# Shaping a nanobody interface on an archaeal CRM domain-containing protein

Our target is a CRM domain-containing protein from Archaea, possibly just one domain of it: MTEREAKKELLRRAKDIDATVRVGKDGVTESLNNEIVEQLKKKRLIKVKVLNNSDSDTKDVAEQITTATGSVAVDVRGGVILLADKRTWDSMCQKKFD

Our starting binder is a nanobody of 122 residues: EVQLVESGGGLVQPGGSLTLSCAASGSISSFNVMAWYRQAPGKKRELVAGISRSGTPFYMDSVKGRFTISRDNAKNSVYLQMNSLRAEDTAVYYCAAGRFRPGVPYGYMDYWGQGTLVTVSS

In silico complex, binder last:
């Protein structure tokens, strides 16, 4: 399916998902990224809550997380990042696996 | 098609310095994140430093205070200043960039350079 179609499907799946990771004053740390990697291995789709930040700050946090973990930021809004496992995303979009 | 070309790698003694450069064939203002990764023999490729679309730099803990990432949009280039180099910094260093696509999921690095070797040895 297209990237936009895959996004819509993952947003539908995420409807009842609660955030399991929180980003606080310490920002994006290596231990946070390791936790995200471990959760994505098990859950494939997770929410990350960025505390006390604007939407622009949340986008910077999402860029940091995805760059470090290799995950996909499906949606960034309201201080919440919807992260997908890269293999799951690539499979939905029929992209070449890395 | 965008090409990324790294330069500035070489052999340096412990405690020394190098500046890596990454030249893009197109305007880097159309990129999301630009980043440096490295891969040492027998290890996974790991993030070293990145710079967000907004210009915010970020670093792995092992290089904080020693490495500085910067970008120059006018020269379509990203730089990694590496100071106080150690043997464990020996690796092939790769420049990578993600394409900016409004309203589309991101995080995957779309473009990668060929790599430049940094060797830190006595």
């Amino acid at each position: 399916m297209t990237e936009r179609e895959a996004k819509k499907e993952l947003l539908r799946r995420a409807k009842d998902i609660d955030a399991t990771v929180r980003v606080g004053k310490d920002g994006v740390t290596e231990s946070l990224n390791n936790e995200i990697v471990e959760q994505l291995k098990k859950k494939r789709l997770i929410k990350v809550k960025v505390l006390n930040n604007s939407d622009s700050d949340t986008k910077d946090v999402a860029e940091q997380i995805t760059t470090a973990t290799g995950s996909v930021a499906v949606d960034v809004r309201g201080g919440v990042i919807l992260l997908a496992d890269k293999r799951t995303w690539d499979s939905m979009c029929q992209k070449k696996f890395d | 098609e965008v090409q990324l070309v790294e330069s500035g790698g070489g052999l340096v003694q412990p405690g020394g310095s190098l500046t890596l450069s990454c030249a893009a064939s197109g305007s880097i203002s159309s990129f999301n994140v630009m980043a440096w990764y490295r891969q040492a023999p027998g290890k996974k490729r790991e993030l070293v430093a990145g710079i967000s679309r907004s210009g915010t730099p970020f670093y792995m803990d092992s290089v904080k205070g020693r490495f500085t990432i910067s970008r120059d949009n006018a020269k379509n280039s990203v730089y990694l200043q590496m100071n106080s180099l150690r043997a464990e910094d020996t690796a092939v260093y790769y420049c990578a960039a993600g394409r900016f696509r409004p309203g589309v999921p991101y995080g995957y690095m779309d473009y990668w350079g060929q790599g430049t070797l940094v060797t830190v040895s006595s």

The site combines a target helix, running through D60, E63, Q64 and T67, with a strand around A73 and nearby E3, K7 and W89. The binder's CDR2 lies against that helix, while CDR3 reaches the strand. Numbering is sequential along each chain and follows no antibody scheme.

Every structure and outcome here is a computed view of the interface, and none is a laboratory measurement. We compare each variant with the reference, the best design up to that point.

## The helix face and the neighbouring strand

Let's begin with F58Y+G107T. The binder's F58, in CDR2, rests against target Q64 and T67, while G107, in CDR3, grazes target T66 and S71. The pair is predicted to destabilize the complex greatly. Y58 adds a hydrogen bond to target T67 and T107 meets target V72, but contacts with target E63 and K7 are lost elsewhere. We cannot yet divide the blame.

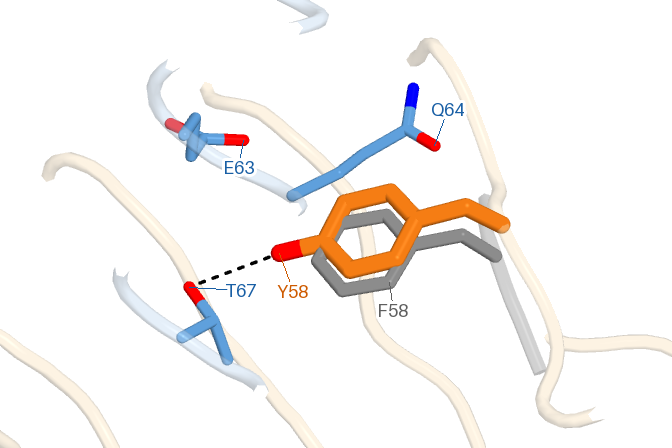
F58Y beside target E63, Q64 and T67, with the old side chain gray, the new one orange and target residues blue. Only one of the repeated predictions is pictured each time, with dashes for its possible hydrogen bonds; some don't hold up in repeat predictions, and the text doesn't count them.

Now take F58Y alone, changing the same ring over target Q64 and T67. This is a poorer predicted binder. The tyrosine again bonds to target T67, while the binder's T56 loses its bond to target D60. Accommodating the hydroxyl may disturb the rest of CDR2.

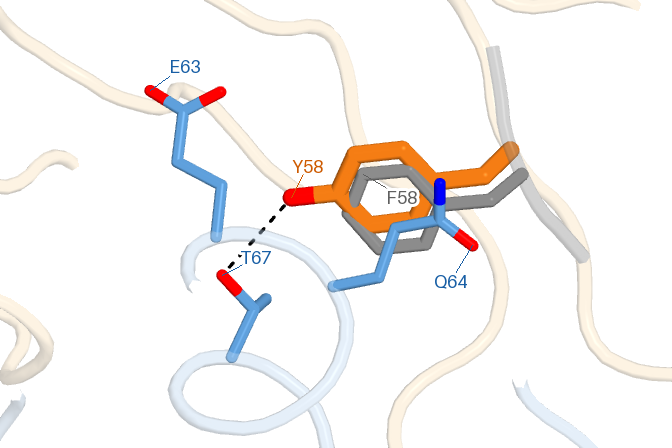
F58Y with target E63, Q64 and T67.

S52L replaces a CDR2 serine that only brushes target D60 and E63. Predicted binding is essentially unchanged. Leucine leans on both residues, but the binder's N32, R53 and S54 lose their contacts with them. The added packing probably just offsets what it displaces, and we keep serine.

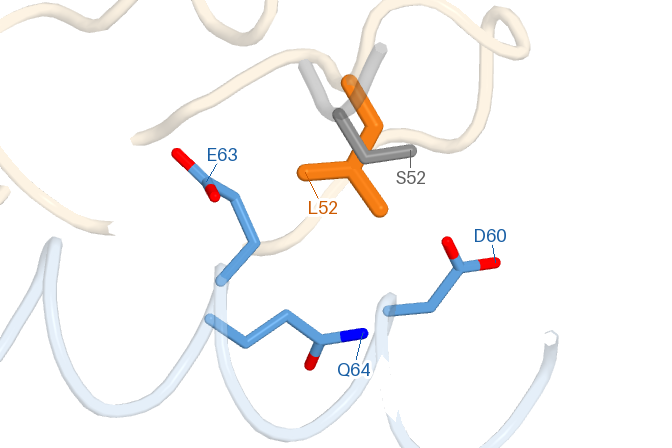
S52L with target D60, E63 and Q64.

In CDR3, Y106K replaces a tyrosine that lies across target A62, E63, A73 and V76 and shares a backbone hydrogen bond with A73. The substitution is predicted to weaken binding. Lysine merely skims the surface, and the backbone bond disappears. A flexible, charged chain seems a poor stand-in for a broad ring.

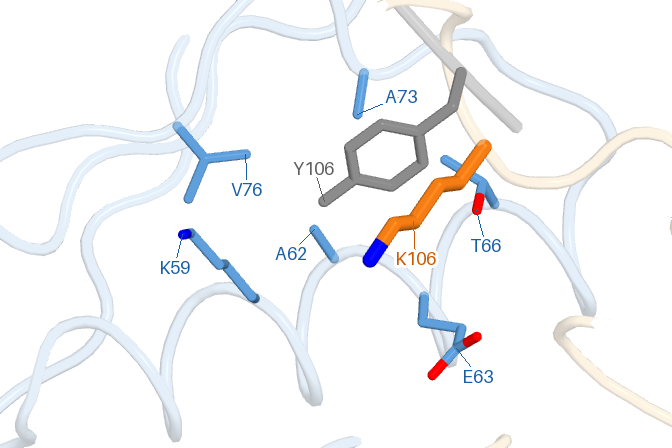
Y106K with target K59, A62, E63, T66, A73 and V76.

V33T+G107T changes two lightly engaged residues: V33 in CDR1, near target E63 and T67, and G107, near target T66 and S71. The complex is predicted to be about as stable as before. T33 hydrogen-bonds to target E63 and touches T67, while T107 finds no lasting partner and CDR3 loses contacts with target K7 and A62. Gains and losses may cancel, and the starting design remains our reference.

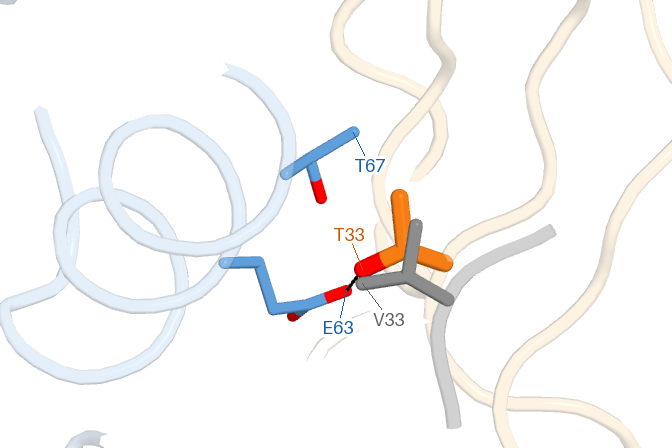
V33T with target E63 and T67.

## CDR3 and the surface around target T67

Consider V104I+P105I. The binder's V104 hardly reaches target E3, and P105 sits against target K7, V74 and W89. This pair is predicted to stabilize the complex and becomes the reference.

Notice how the loop changes partners. I104 takes over target K7 and W89. I105 meets target E63 and T66 and pairs its backbone with A73. The binder's Y106 shifts to target V72, E3 and W89, while framework Y37 loses its bond to target T67. Unlike proline, isoleucine has a backbone NH to donate, which may encourage this arrangement, though neither substitution is tested alone.

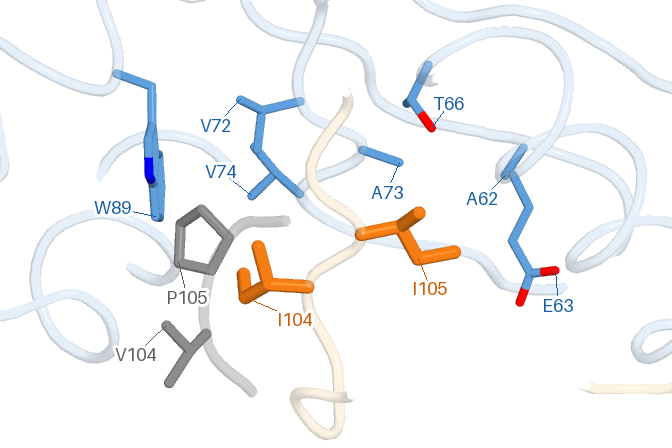
V104I+P105I, with the old binder laid onto the new pose, near target E63, T66, V72, A73, V74 and W89.

From here we try T56N+I105A. T56, in CDR2, hydrogen-bonds to target D60, and I105 holds target E63, T66 and A73. The result is a poorer predicted binder. N56 preserves its bond, but A105 makes only glancing contact, and the binder's N32, S52 and R53 lose contacts on the helix. Reduced bulk at 105 is a plausible cause, although N56 could contribute.

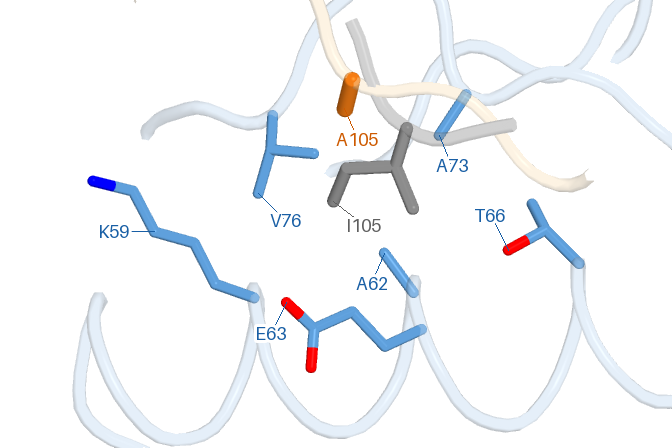
I105A with target A62, E63, T66, A73 and V76.

We return to F58Y on this reference, where the phenylalanine still covers target Q64 and T67. It is predicted to weaken binding sharply. Y58 retains only Q64, and neighbouring binder residues let go of target D60 and E63. Again, the hydroxyl appears hard to accommodate without unsettling the surroundings.

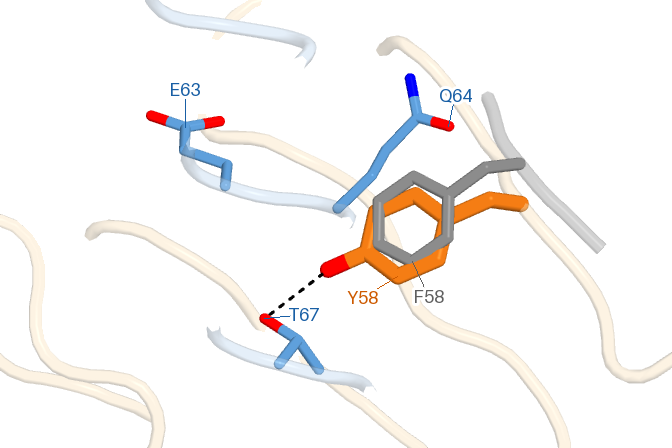
F58Y near target E63, Q64 and T67.

M109L alters a CDR3 methionine that touches target T67. The substitution is predicted to destabilize the complex. Leucine makes no persistent contact, and no other contact changes. Both side chains are hydrophobic, so the likely difference is the reach of the longer, unbranched methionine.

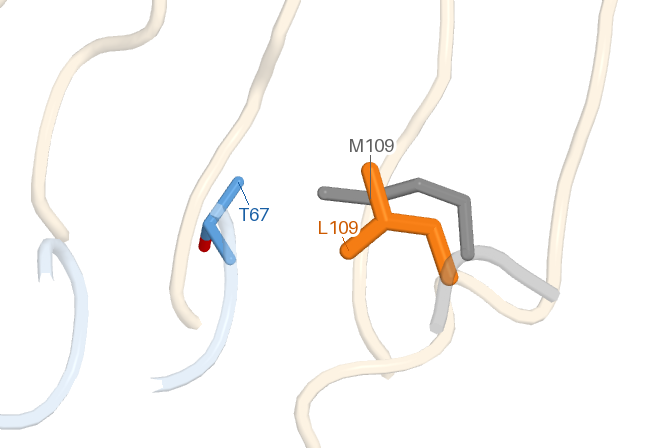
M109L with target T67.

Next comes F58N+Y106N. F58 covers target Q64 and T67; Y106 lies against target V72 and W89 and hydrogen-bonds to E3 and W89. This is a much poorer predicted binder. N58 scarcely reaches target Q64, N106 keeps only target V72, and the binder's G107 loses its backbone bond to target S71. Lost aromatic surface probably matters, at either position or both.

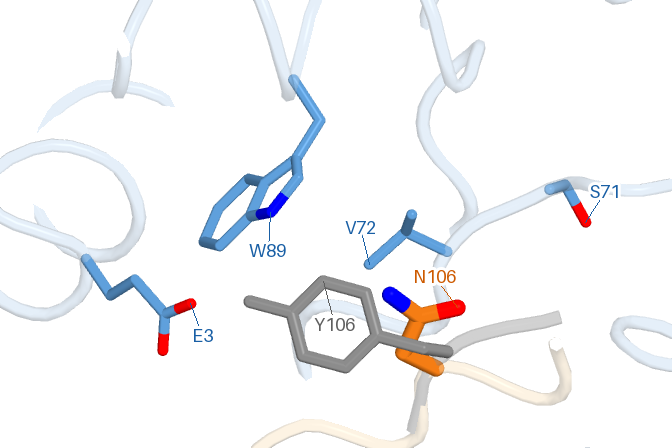
Y106N with target E3, S71, V72 and W89.

What about F58N alone, replacing just the ring on target Q64 and T67? It too is predicted to destabilize the complex severely. Asparagine touches Q64 but misses T67, and contacts with target D60, E63 and K7 drop away elsewhere. This substitution is enough for a large penalty, perhaps because the ring helps seat the whole binder.

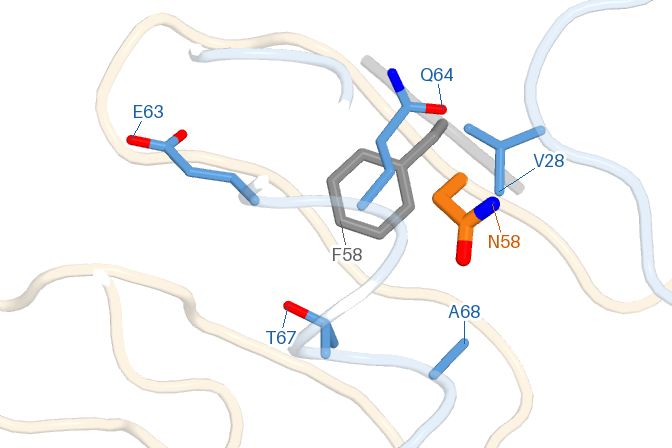
F58N with target V28, E63, Q64, T67 and A68.

We also take I105A alone, at the residue contacting target E63, T66 and A73. Binding is predicted to weaken. Alanine keeps the backbone bond to A73 but gives up the helix packing, and the binder's Y106 loses its hydrogen bond to target W89. So the side chain appears to contribute something beyond backbone pairing.

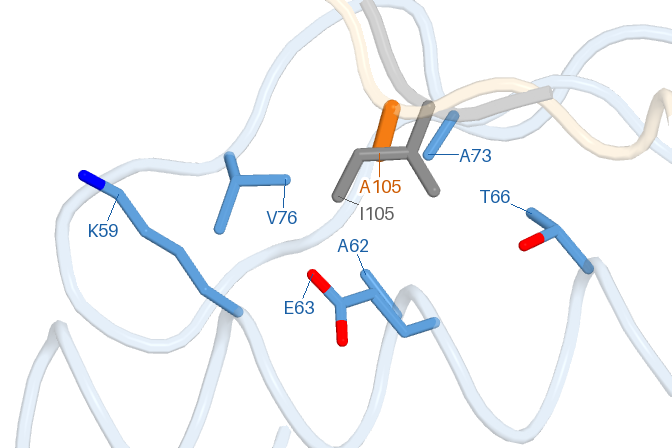
I105A near target K59, A62, E63, T66, A73 and V76.

## The acidic patch at target D60 and E63

In CDR1, N32H changes an asparagine resting on target E63. Predicted binding stays about level. Histidine adds a hydrogen bond to E63, while the binder's Y108 loses contact with target K86. An exposed hydrogen bond may gain little over bonding to water, and the reference keeps N32.

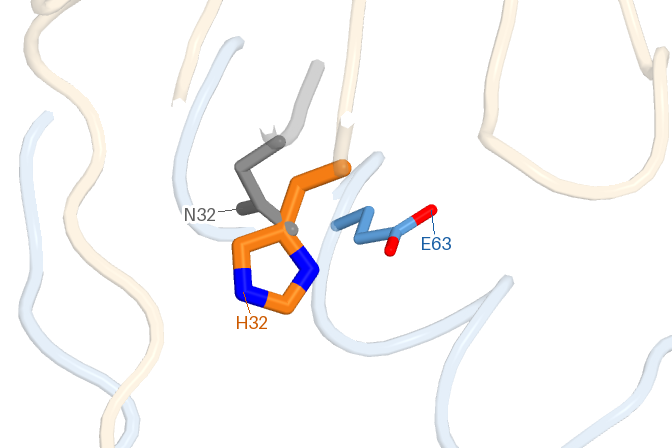
N32H with target E63.

S54T adds a methyl group to a CDR2 serine that hydrogen-bonds to target D60. This variant is a poorer predicted binder. Threonine keeps the bond and the other contacts hold, so they do not explain the result.

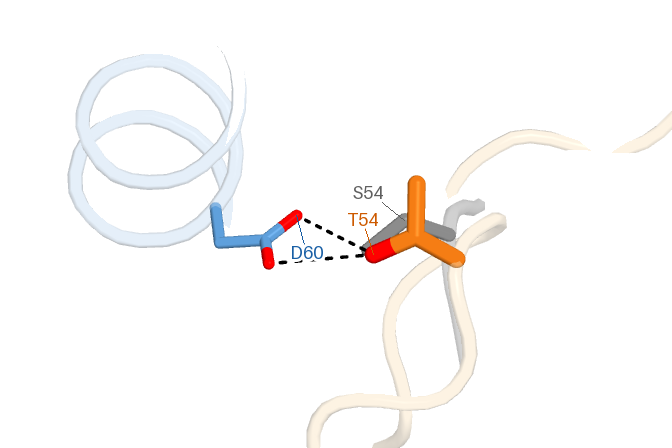
S54T with target D60.

S52T makes the same chemical change nearby, at a serine that also bonds to target D60 in this reference. It is predicted to strengthen binding, and we carry it forward. T52 keeps the bond and adds packing against target D60 and E63, although framework D61 loses a backbone bond to target E30. Recall that leucine here offers packing without a hydroxyl. Threonine probably benefits from supplying both in a small side chain.

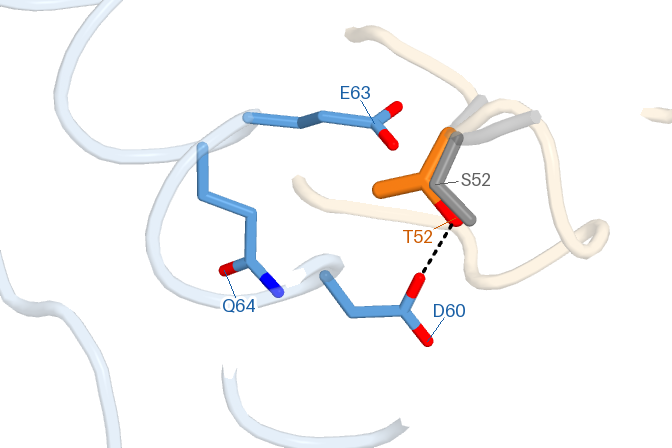
S52T with target D60, E63 and Q64.

## Along CDR3 and across to the helix

P102D puts a charge at a CDR3 position with no regular target partner. The predicted stability of the complex is much the same. Aspartate finds no partner either, and the binder's Y106 loses a hydrogen bond to target K95 at no evident cost. The position probably lies outside the interface, and proline stays.

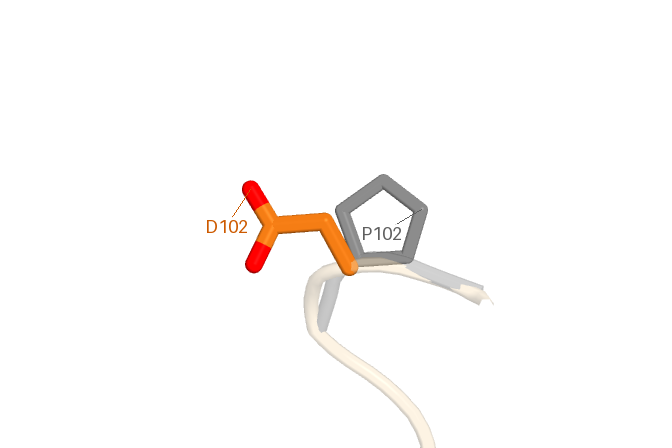
P102D, with no target residue close enough to be drawn.

F58S+I105M changes both the ring on target Q64 and T67 and the isoleucine on target E63, T66 and A73. Together they are predicted to weaken binding greatly. S58 only grazes target Q64. M105 keeps the backbone bond and reaches target K59 and A62, though it leaves T66. The other substitutions at 58 make serine the likelier cause, but we have no separate verdict on methionine.

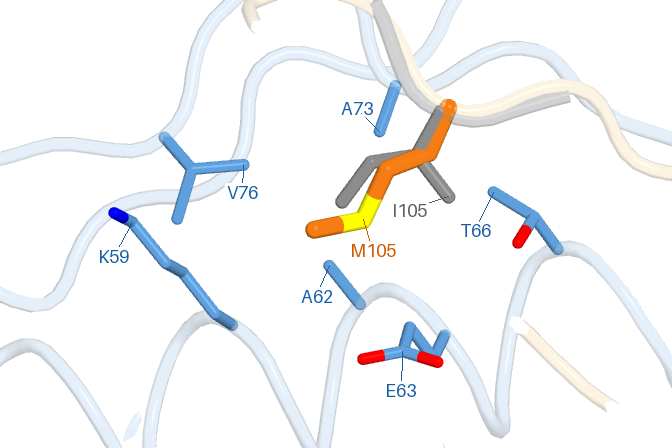
I105M with target K59, A62, E63, T66 and A73.

Y108H exchanges a CDR3 tyrosine lying against target K86 for a smaller ring. This is a better predicted binder, and it becomes the reference. Histidine makes only faint contact with K86 and nothing new appears elsewhere, so the contacts leave the gain unexplained.

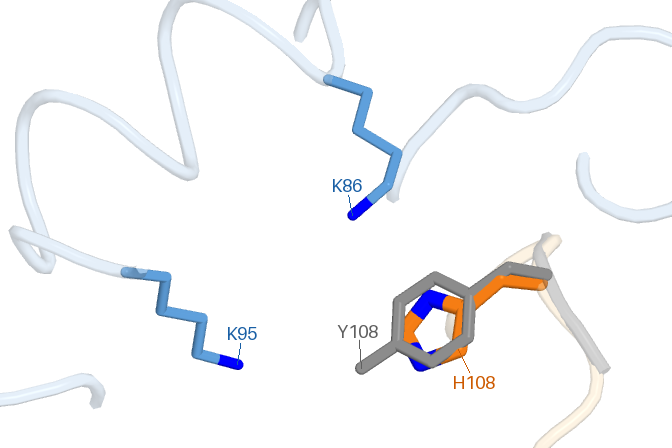
Y108H with target K86 and K95.

Y106Q replaces the tyrosine that now hydrogen-bonds to target E3, W89 and K95 and rests on V72 and W89. It is predicted to destabilize the complex. Glutamine retains only V72, while the binder's I105 slips off target T66 and M109 off target T67. As with lysine and asparagine, a polar chain seems unable to replace a ring that both packs and positions a hydroxyl.

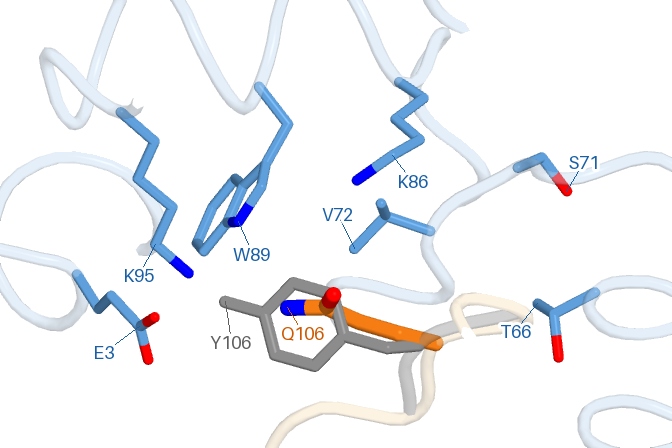
Y106Q with target E3, T66, V72, W89 and K95.

## The interface as a whole

The best design overall carries S52T+V104I+P105I+Y108H. It is a much better predicted binder than the starting nanobody, and its interface is modelled with confidence.

Here is its sequence: EVQLVESGGGLVQPGGSLTLSCAASGSISSFNVMAWYRQAPGKKRELVAGITRSGTPFYMDSVKGRFTISRDNAKNSVYLQMNSLRAEDTAVYYCAAGRFRPGIIYGHMDYWGQGTLVTVSS

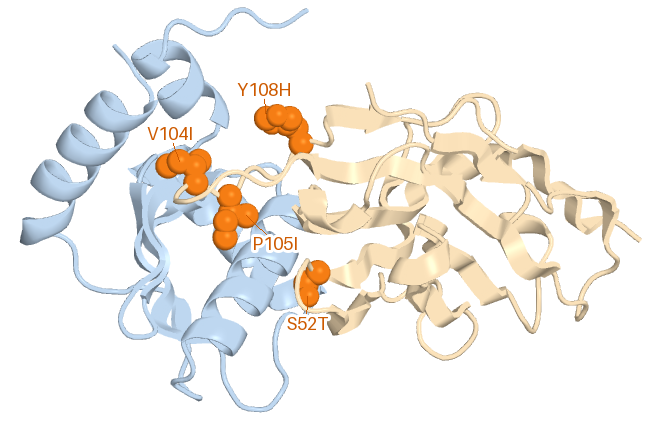
The whole final complex, with the target pale blue, the binder pale orange and the side chains that differ from the start as orange spheres.

So what does this target want from a binder? On the helix, the predictions favor phenylalanine at binder position 58, covering target Q64 and T67, and methionine at 109, reaching T67. Around target D60 they favor small hydroxyl-bearing side chains: threonine at 52 and serine at 54, alongside the retained T56.

In CDR3 they favor the isoleucine pair at 104 and 105. I104 meets target V74 and W89, while I105 touches the helix and pairs its backbone with target A73. Tyrosine is preferred at 106, combining packing with hydrogen bonds, and the retained G107 bonds to the backbone of target S71. Histidine is favored at 108 for unclear reasons, while positions 32 and 102 tolerate the substitutions tried.

The predictions argue against adding a hydroxyl at 58, removing the ring at 58 or 106, trimming 105 to alanine, or introducing a branch at 54 or 109. They also suggest weighing every new contact against its effect on the neighbours, since an extra hydrogen bond need not strengthen predicted binding.